Student: What is the starting design, and how does it sit?

Tutor: It is a nanobody whose CDR3 loop lies across a ribosomal-protein-alanine N-acetyltransferase from Prosthecochloris, supported by CDR1, CDR2 and the framework. Structures and binding effects alike are computed predictions, not measurements.

Student: I have both chains, numbered sequentially.

Target: MNFSGGSGKEDADEASGLLGMRRAELADLGFLCDLEQQAFTSDLISSRSWRRFITLGRVFVCEAAAARCAAAVLLTRKGSAKSRLYSFAVDPAMRGKGVGYRCLRQLLILELNSGRTVVKLEVSERNSAALALYRKAGFKEVDRREGYYQDGTSAIRMSLDLSCFS

Starting binder, our initial reference: QVQLQESGGGLVQPGGSLRLSCAASGRISDDDVMSWFRQAPGKEREFVAVALRDDDATFYADSVQGRFTVSRDDAKNTVYLQMNSLKPEDTAVYYCAISEFPFRSASIDYWGQGTQVTVSS

Co-folded model of the target and the binder:
Amino acid sequence: MNFSGGSGKEDADEASGLLGMRRAELADLGFLCDLEQQAFTSDLISSRSWRRFITLGRVFVCEAAAARCAAAVLLTRKGSAKSRLYSFAVDPAMRGKGVGYRCLRQLLILELNSGRTVVKLEVSERNSAALALYRKAGFKEVDRREGYYQDGTSAIRMSLDLSCFS
Amino acid sequence: QVQLQESGGGLVQPGGSLRLSCAASGRISDDDVMSWFRQAPGKEREFVAVALRDDDATFYADSVQGRFTVSRDDAKNTVYLQMNSLKPEDTAVYYCAISEFPFRSASIDYWGQGTQVTVSS
């Protein structure tokens, strides 16, 4: 390889920059449904509804070296400065590699560049990995729905002020 | 504060139809979305249908797709659920719900009191 011998110190920076966020396409439906089934046992959205989300441009897929590694669903009314991150899931095979944080940052940059000022989300208090991820990204707890589940588990609502990126 | 009042429930034979209505009153923001959930005896509340405000997008649970139609009248802050081809497994208390996060029961800010739908011969 013509470049491998002379520039090894910079390869890590190029690899770290290879993540790509793109809008989902219908070909991604199987991947998306599999991720949802891993996260939820009830309240599943129909396959027809997933297709509609995709065609409305509300679904994003993150790729690393041509492998799909994460997905996000945004509920954002046209013209609103607020975005609601309905779902963010990382492929289990890609977990523990820092991919989740990098993908989330790409999504937040996309939302900032689209004119959003706030991103909101909701997460179970038992999802410690997601909570750690969102806190690392700068999300702060703004509300808590205590005792919501039969086992007493709370839902935590978090918000991120995107103006801090500017 | 938001209050939700459902109506239109009742007893119906299999294959029959019902139309539910839910009117919202109080302070309702532009980001709030009205949706339908249901709870069968001994089961958790489950998502049924939602009509988003933008793009006129409607979304349904697999179990009701093609049989139920959700719609809304923004001037009246009212959401409707037309239920056709009803089956015994549709028997449940049907709840109107409002939230910025409309698809999961854990994310709902306000619930109506519910209206009973019973499908039996």

One step changes binder serine 99 to arginine, serine 105 to proline and aspartate 109 to asparagine. The serines graze target Arg157 and Asp43 respectively; Asp109 salt-bridges target Arg145 and Arg157. Does this undermine the reference?

Tutor: Yes, predicted binding falls sharply, and no reliable pose emerges. Lost charge pairing could contribute, but the mutations cannot be separated.

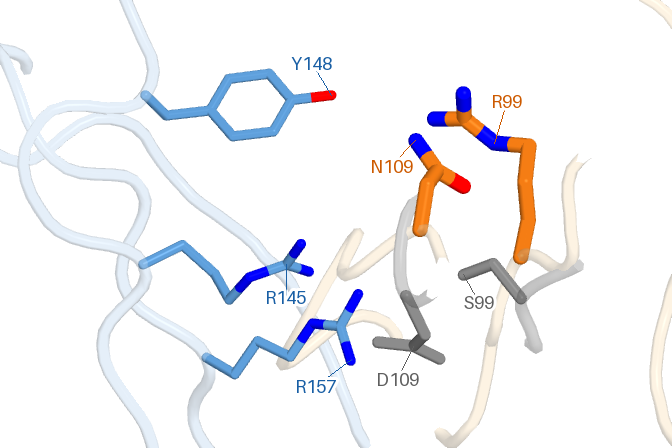
Aspartate 109 to asparagine and serine 99 to arginine, overlaid on the earlier pose near target Arg145 and Arg157, with old side chains gray, new ones orange and target residues blue. These views use one predicted model apiece and draw its polar contacts as dashes; a bond that most other predictions lack is treated as absent in the text.

Student: Binder Phe59 rests against target Ser49, Arg52 and Phe53. Would binding be better or worse after phenylalanine 59 to isoleucine?

Tutor: Neither; it should be similar. Isoleucine contacts target Ile45, Ser49 and Phe53, so another hydrophobic side chain apparently serves. The reference stays.

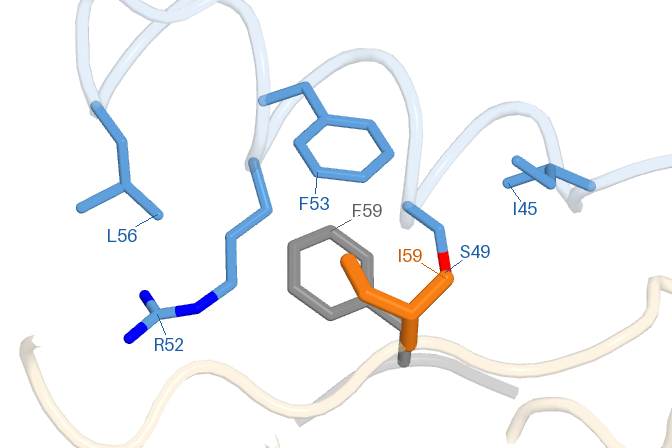
Phenylalanine 59 to isoleucine, with target Ile45, Ser49, Arg52 and Phe53.

Student: Binder Asp55 touches target Leu56 and salt-bridges Arg58. Does aspartate 55 to glutamine retain, exceed or fall short of the reference's binding?

Tutor: It is predicted to retain it. Glutamine still touches target Leu56, and the salt bridge seems dispensable. We keep aspartate for now.

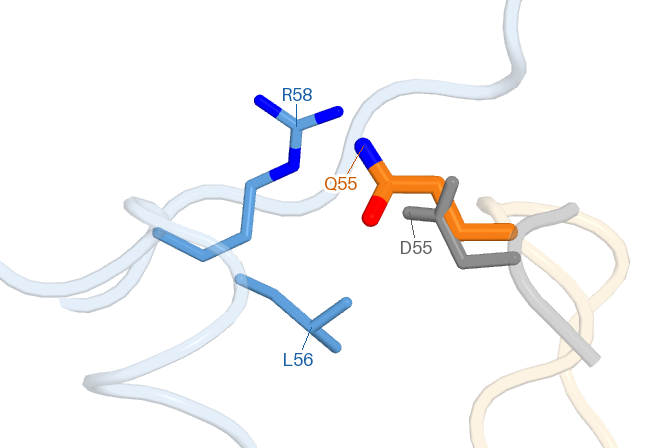
Aspartate 55 to glutamine, with target Leu56 and Arg58.

Student: Binder Asp30 brushes target Arg77, and Asp31 pairs with target Lys82. Do aspartate 30 to asparagine and aspartate 31 to threonine undermine binding?

Tutor: Yes, the prediction is worse. Asn30 makes only glancing contact, while Thr31 lies against target Lys82 and forms a backbone hydrogen bond to Arg84. Removing negative charge beside this basic patch probably costs attraction.

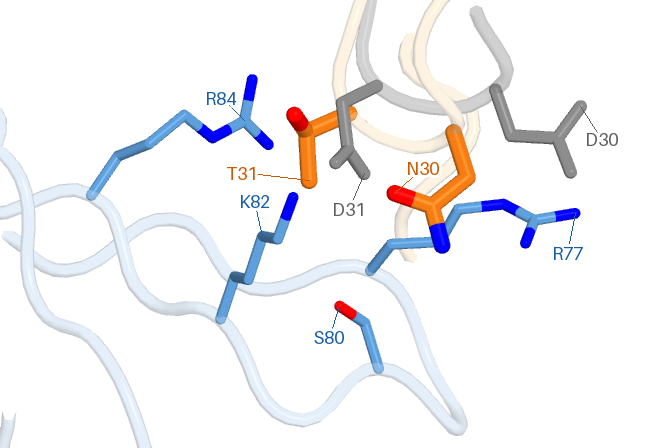
Aspartate 30 to asparagine and aspartate 31 to threonine, with target Arg77, Lys82 and Arg84.

Student: What about glutamate 100 to tryptophan, phenylalanine 103 to methionine and serine 105 to arginine? Glu100 bonds to target Arg84 and Lys120, Phe103 contacts target Ile45, Phe53, Leu75 and Tyr86, and Ser105 grazes target Asp43. Better or worse?

Tutor: Far better, by prediction, making this the reference. Trp100 keeps a backbone bond to target Arg84 and lies against Lys120 and Arg157. Met103 touches target Phe53, and Arg105's backbone bonds to target Asp43. Tryptophan may suit the long hydrocarbon stems of those basic residues, though no mutation earns sole credit.

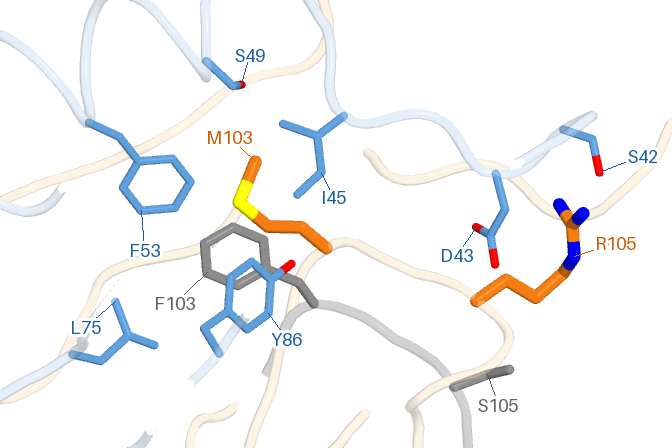
Phenylalanine 103 to methionine and serine 105 to arginine, with target Asp43, Phe53 and Tyr86.

Student: Now aspartate 55 to glutamine comes with aspartate 109 to glutamate. Asp55 pairs with target Arg58; Asp109 bonds to target Tyr148 and Arg157 but sits near the like-charged Glu122. Does the variant match the reference?

Tutor: It is predicted to exceed it, so both carry forward. Gln55 hydrogen-bonds to target Leu56's backbone. Glu109 bridges target Arg145 and Arg157 and touches Tyr148, without the Glu122 repulsion. Glutamate's reach may explain the gain, since Gln55 alone changed little, although in a different background.

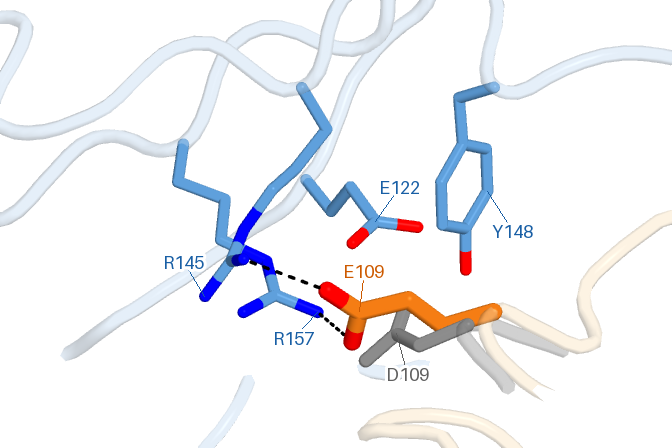
Aspartate 109 to glutamate, with target Glu122, Arg145, Tyr148 and Arg157.

Student: Binder Ser107's backbone hydrogen-bonds to target Tyr148. Does serine 107 to valine undermine the reference?

Tutor: Yes, binding is expected to weaken. Valine touches target Tyr149, but the Tyr148 bond disappears, as does binder Pro102's to target Tyr86. The branched side chain may displace the loop.

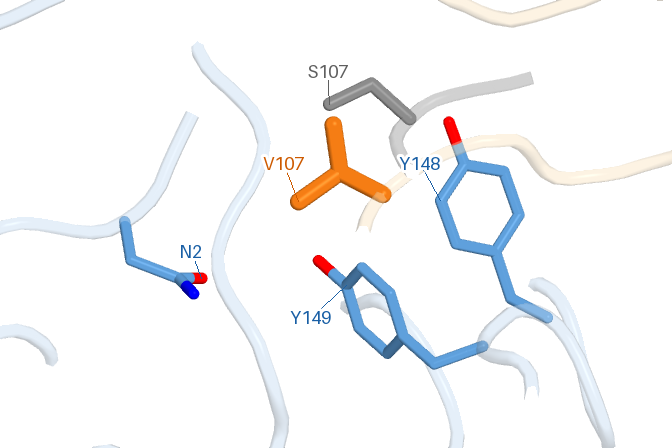
Serine 107 to valine, with target Tyr148 and Tyr149.

Student: Consider arginine 27 to isoleucine, alanine 106 to tyrosine and isoleucine 108 to proline. Arg27 has no stable contact, Ala106's backbone bonds to target Asp43, and Ile108 skims target Tyr148. Better or worse?

Tutor: Much worse, the predictions say. The pose moves, and none of the new residues holds a contact. Added bulk or proline's rigidity might distort CDR3.

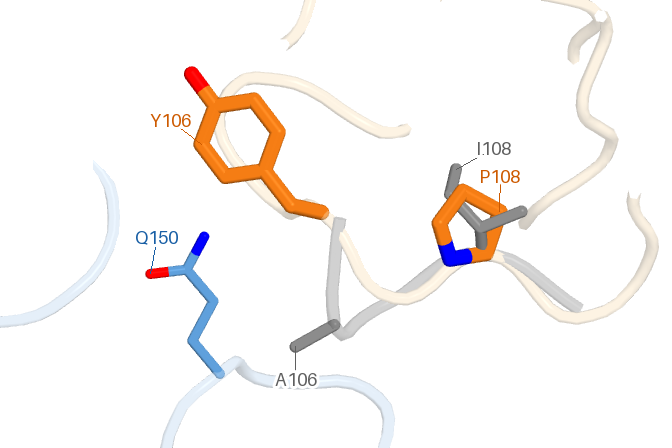
Alanine 106 to tyrosine and isoleucine 108 to proline near target Gln150, with the old binder overlaid on the new pose.

Student: Binder Val33 only brushes target Arg84. Does valine 33 to aspartate retain the reference's binding?

Tutor: It exceeds it in the model and becomes the reference. Asp33 salt-bridges target Arg77 and Arg84, and binder Ser29 gains a hydrogen bond to target Arg157. This mutation comes alone, so it is good evidence that the basic patch favors an acid here.

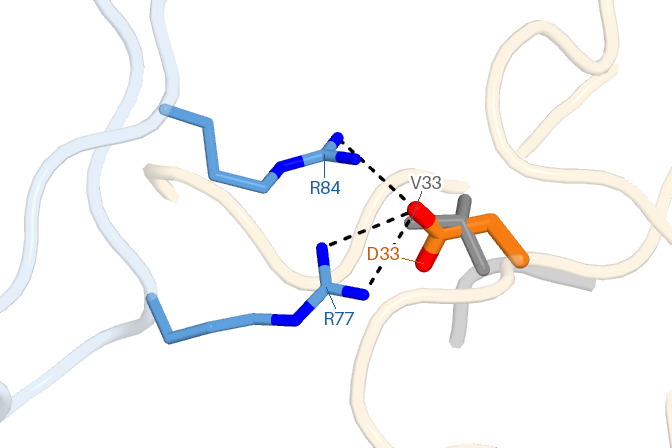
Valine 33 to aspartate, with target Arg77 and Arg84.

Student: Binder Trp100 now covers target Arg84, Lys120, Leu121, Glu122 and Arg157, while Glu109 bridges target Arg145 and Arg157. Do tryptophan 100 to glutamate and glutamate 109 to aspartate undermine this?

Tutor: Yes, severely, by prediction. Glu100 pairs with target Arg84 and Lys120, and Asp109 keeps its bridges, but the pose shifts and CDR1 loses hydrogen bonds. Charge pairing apparently cannot replace the broad packing these reversions give up.

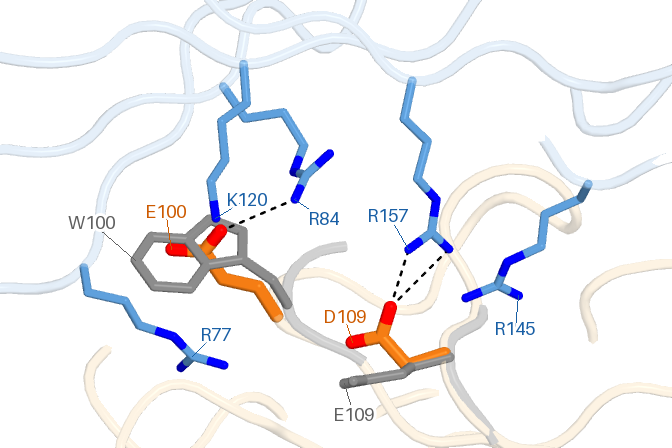
Tryptophan 100 to glutamate and glutamate 109 to aspartate near target Arg84, Lys120, Arg145 and Arg157, with the old binder overlaid on the new pose.

Student: Binder Asp33 bridges target Arg77 and Arg84; binder Arg53 lies against target Arg77 despite their like charges. Better or worse after aspartate 33 to proline and arginine 53 to aspartate?

Tutor: Far worse, as modelled. Asp53 gains a salt bridge to target Arg58, but Pro33 merely rests on target Arg84. Losing Asp33's bridges plausibly outweighs the relieved repulsion.

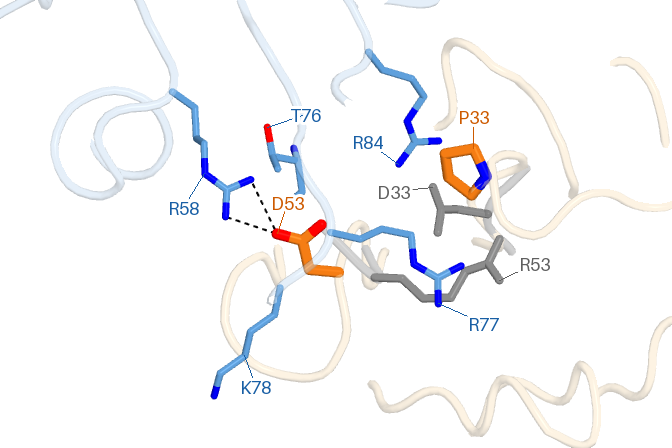
Arginine 53 to aspartate and aspartate 33 to proline, with target Arg58, Arg77 and Arg84.

Student: Take aspartate 31 to serine with arginine 104 to aspartate. Asp31 bonds to target Arg77, Arg84 and Lys120. Arg104 pairs with target Glu36, touches Phe40 and Ile45, and bonds to Asp43's backbone. Is binding retained?

Tutor: It is predicted to fall far short. Ser31 hardly engages, and Asp104 faces target Asp43's negative charge. Both mutations probably spoil charge matching.

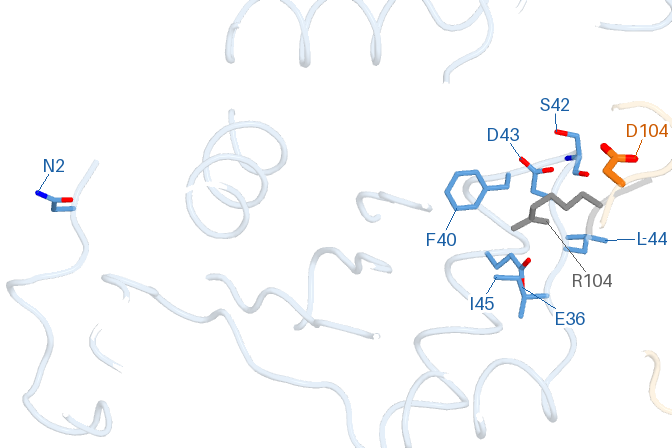
Arginine 104 to aspartate, with target Glu36, Phe40, Asp43 and Ile45.

Student: Binder Asp30's backbone bonds to target Arg77, and Ser99 hydrogen-bonds to target Tyr148. Do aspartate 30 to glutamine and serine 99 to tryptophan undermine the reference?

Tutor: Yes, the computed loss is large. Both replacements only graze those partners, and other CDR1 bonds vanish. Tryptophan may be too bulky here, though the lost acid could also matter.

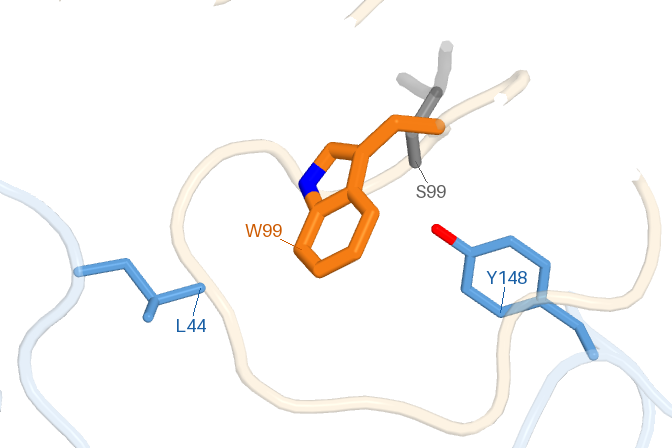
Serine 99 to tryptophan, with target Leu44 and Tyr148.

Student: In CDR2, Leu52 skims target Leu75, Ala57 touches target Leu56, and Phe59 contacts target Ser49, Arg52 and Phe53. Better or worse after leucine 52 to phenylalanine, alanine 57 to tyrosine and phenylalanine 59 to lysine?

Tutor: Much worse, we expect. Binder Phe52 meets target Leu75 and Tyr57 meets target Phe53 and Leu56, but Lys59 scarcely makes contact. Isoleucine was tolerated there, so lysine's charge is suspect, as is crowding from the new rings.

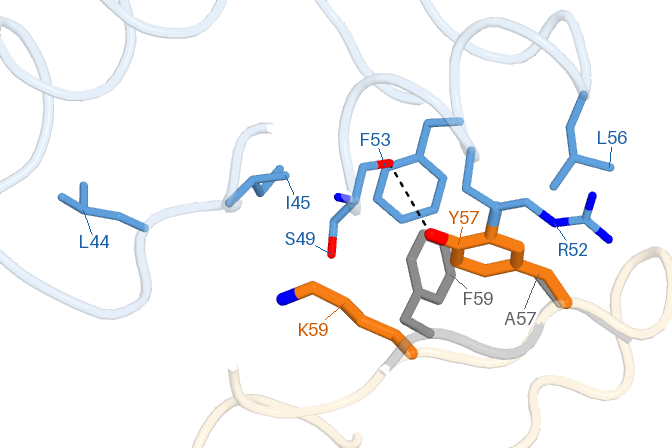
Phenylalanine 59 to lysine and alanine 57 to tyrosine, with target Ser49, Arg52, Phe53 and Leu56.

Student: Binder Ser99 bonds to target Tyr148, and Trp100 spans the patch around target Lys120. Do serine 99 to tyrosine and tryptophan 100 to lysine retain binding?

Tutor: The prediction falls far short, with no dependable pose. Lysine may be repelled by that patch. Every larger residue at 99 has also fared badly, though always alongside other mutations.

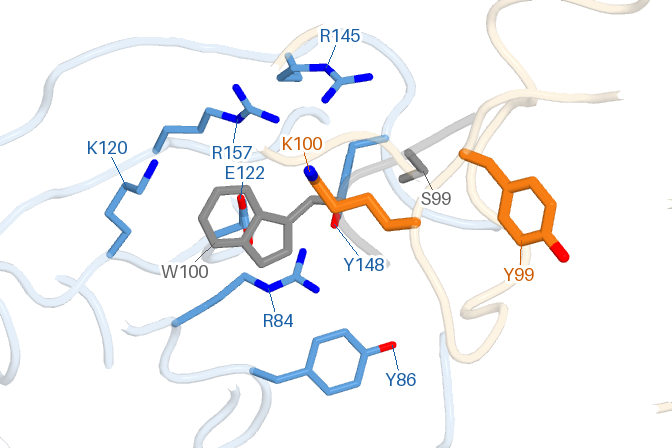
Tryptophan 100 to lysine and serine 99 to tyrosine, with target Arg84, Lys120, Tyr148 and Arg157.

Student: Binder Gln55 touches target Arg58 and shares a backbone bond with Thr76. Does glutamine 55 to valine undermine the reference?

Tutor: No, it keeps pace in the model. Valine rests on target Leu56 instead, suggesting a tolerant position. Glutamine stays.

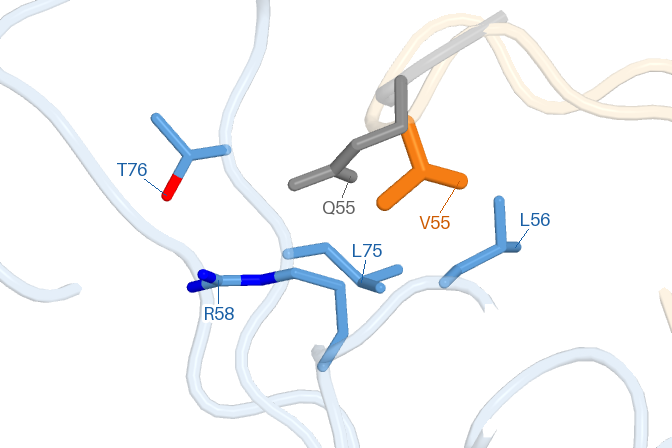
Glutamine 55 to valine, with target Leu56, Arg58 and Thr76.

Student: Which design is best overall?

Tutor: The one with Asp33, Gln55, Trp100, Met103, Arg105 and Glu109, predicted to bind far better than the start: QVQLQESGGGLVQPGGSLRLSCAASGRISDDDDMSWFRQAPGKEREFVAVALRDQDATFYADSVQGRFTVSRDDAKNTVYLQMNSLKPEDTAVYYCAISWFPMRRASIEYWGQGTQVTVSS

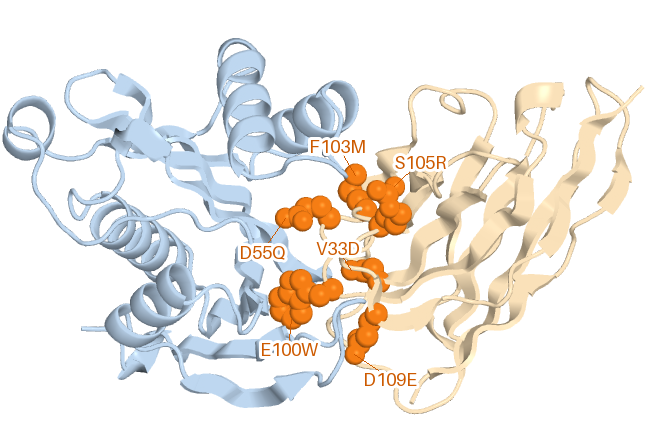
The final complex, target pale blue and binder pale orange, with changed side chains as orange spheres.

Student: So what does this target want?

Tutor: The predictions favor acids in CDR1, most clearly Asp33, facing target Arg77, Arg84 and Lys120. They favor tryptophan at binder position 100 across that basic surface, and glutamate at 109 reaching target Arg145 and Arg157. The target's acidic Glu36 and Asp43 suit binder Arg104, while target Phe53 suits hydrophobic residues at 59 and 103. Position 55 allows variety.

They favor keeping binder positions 99, 106 and 107 small, and avoiding lysine at 59 or 100, an acid at 104, and the loss of CDR1's negative charges. Only the preferences at 33 and 107, and the tolerance at 55 and 59, rest on single mutations; the others are inferred from combinations.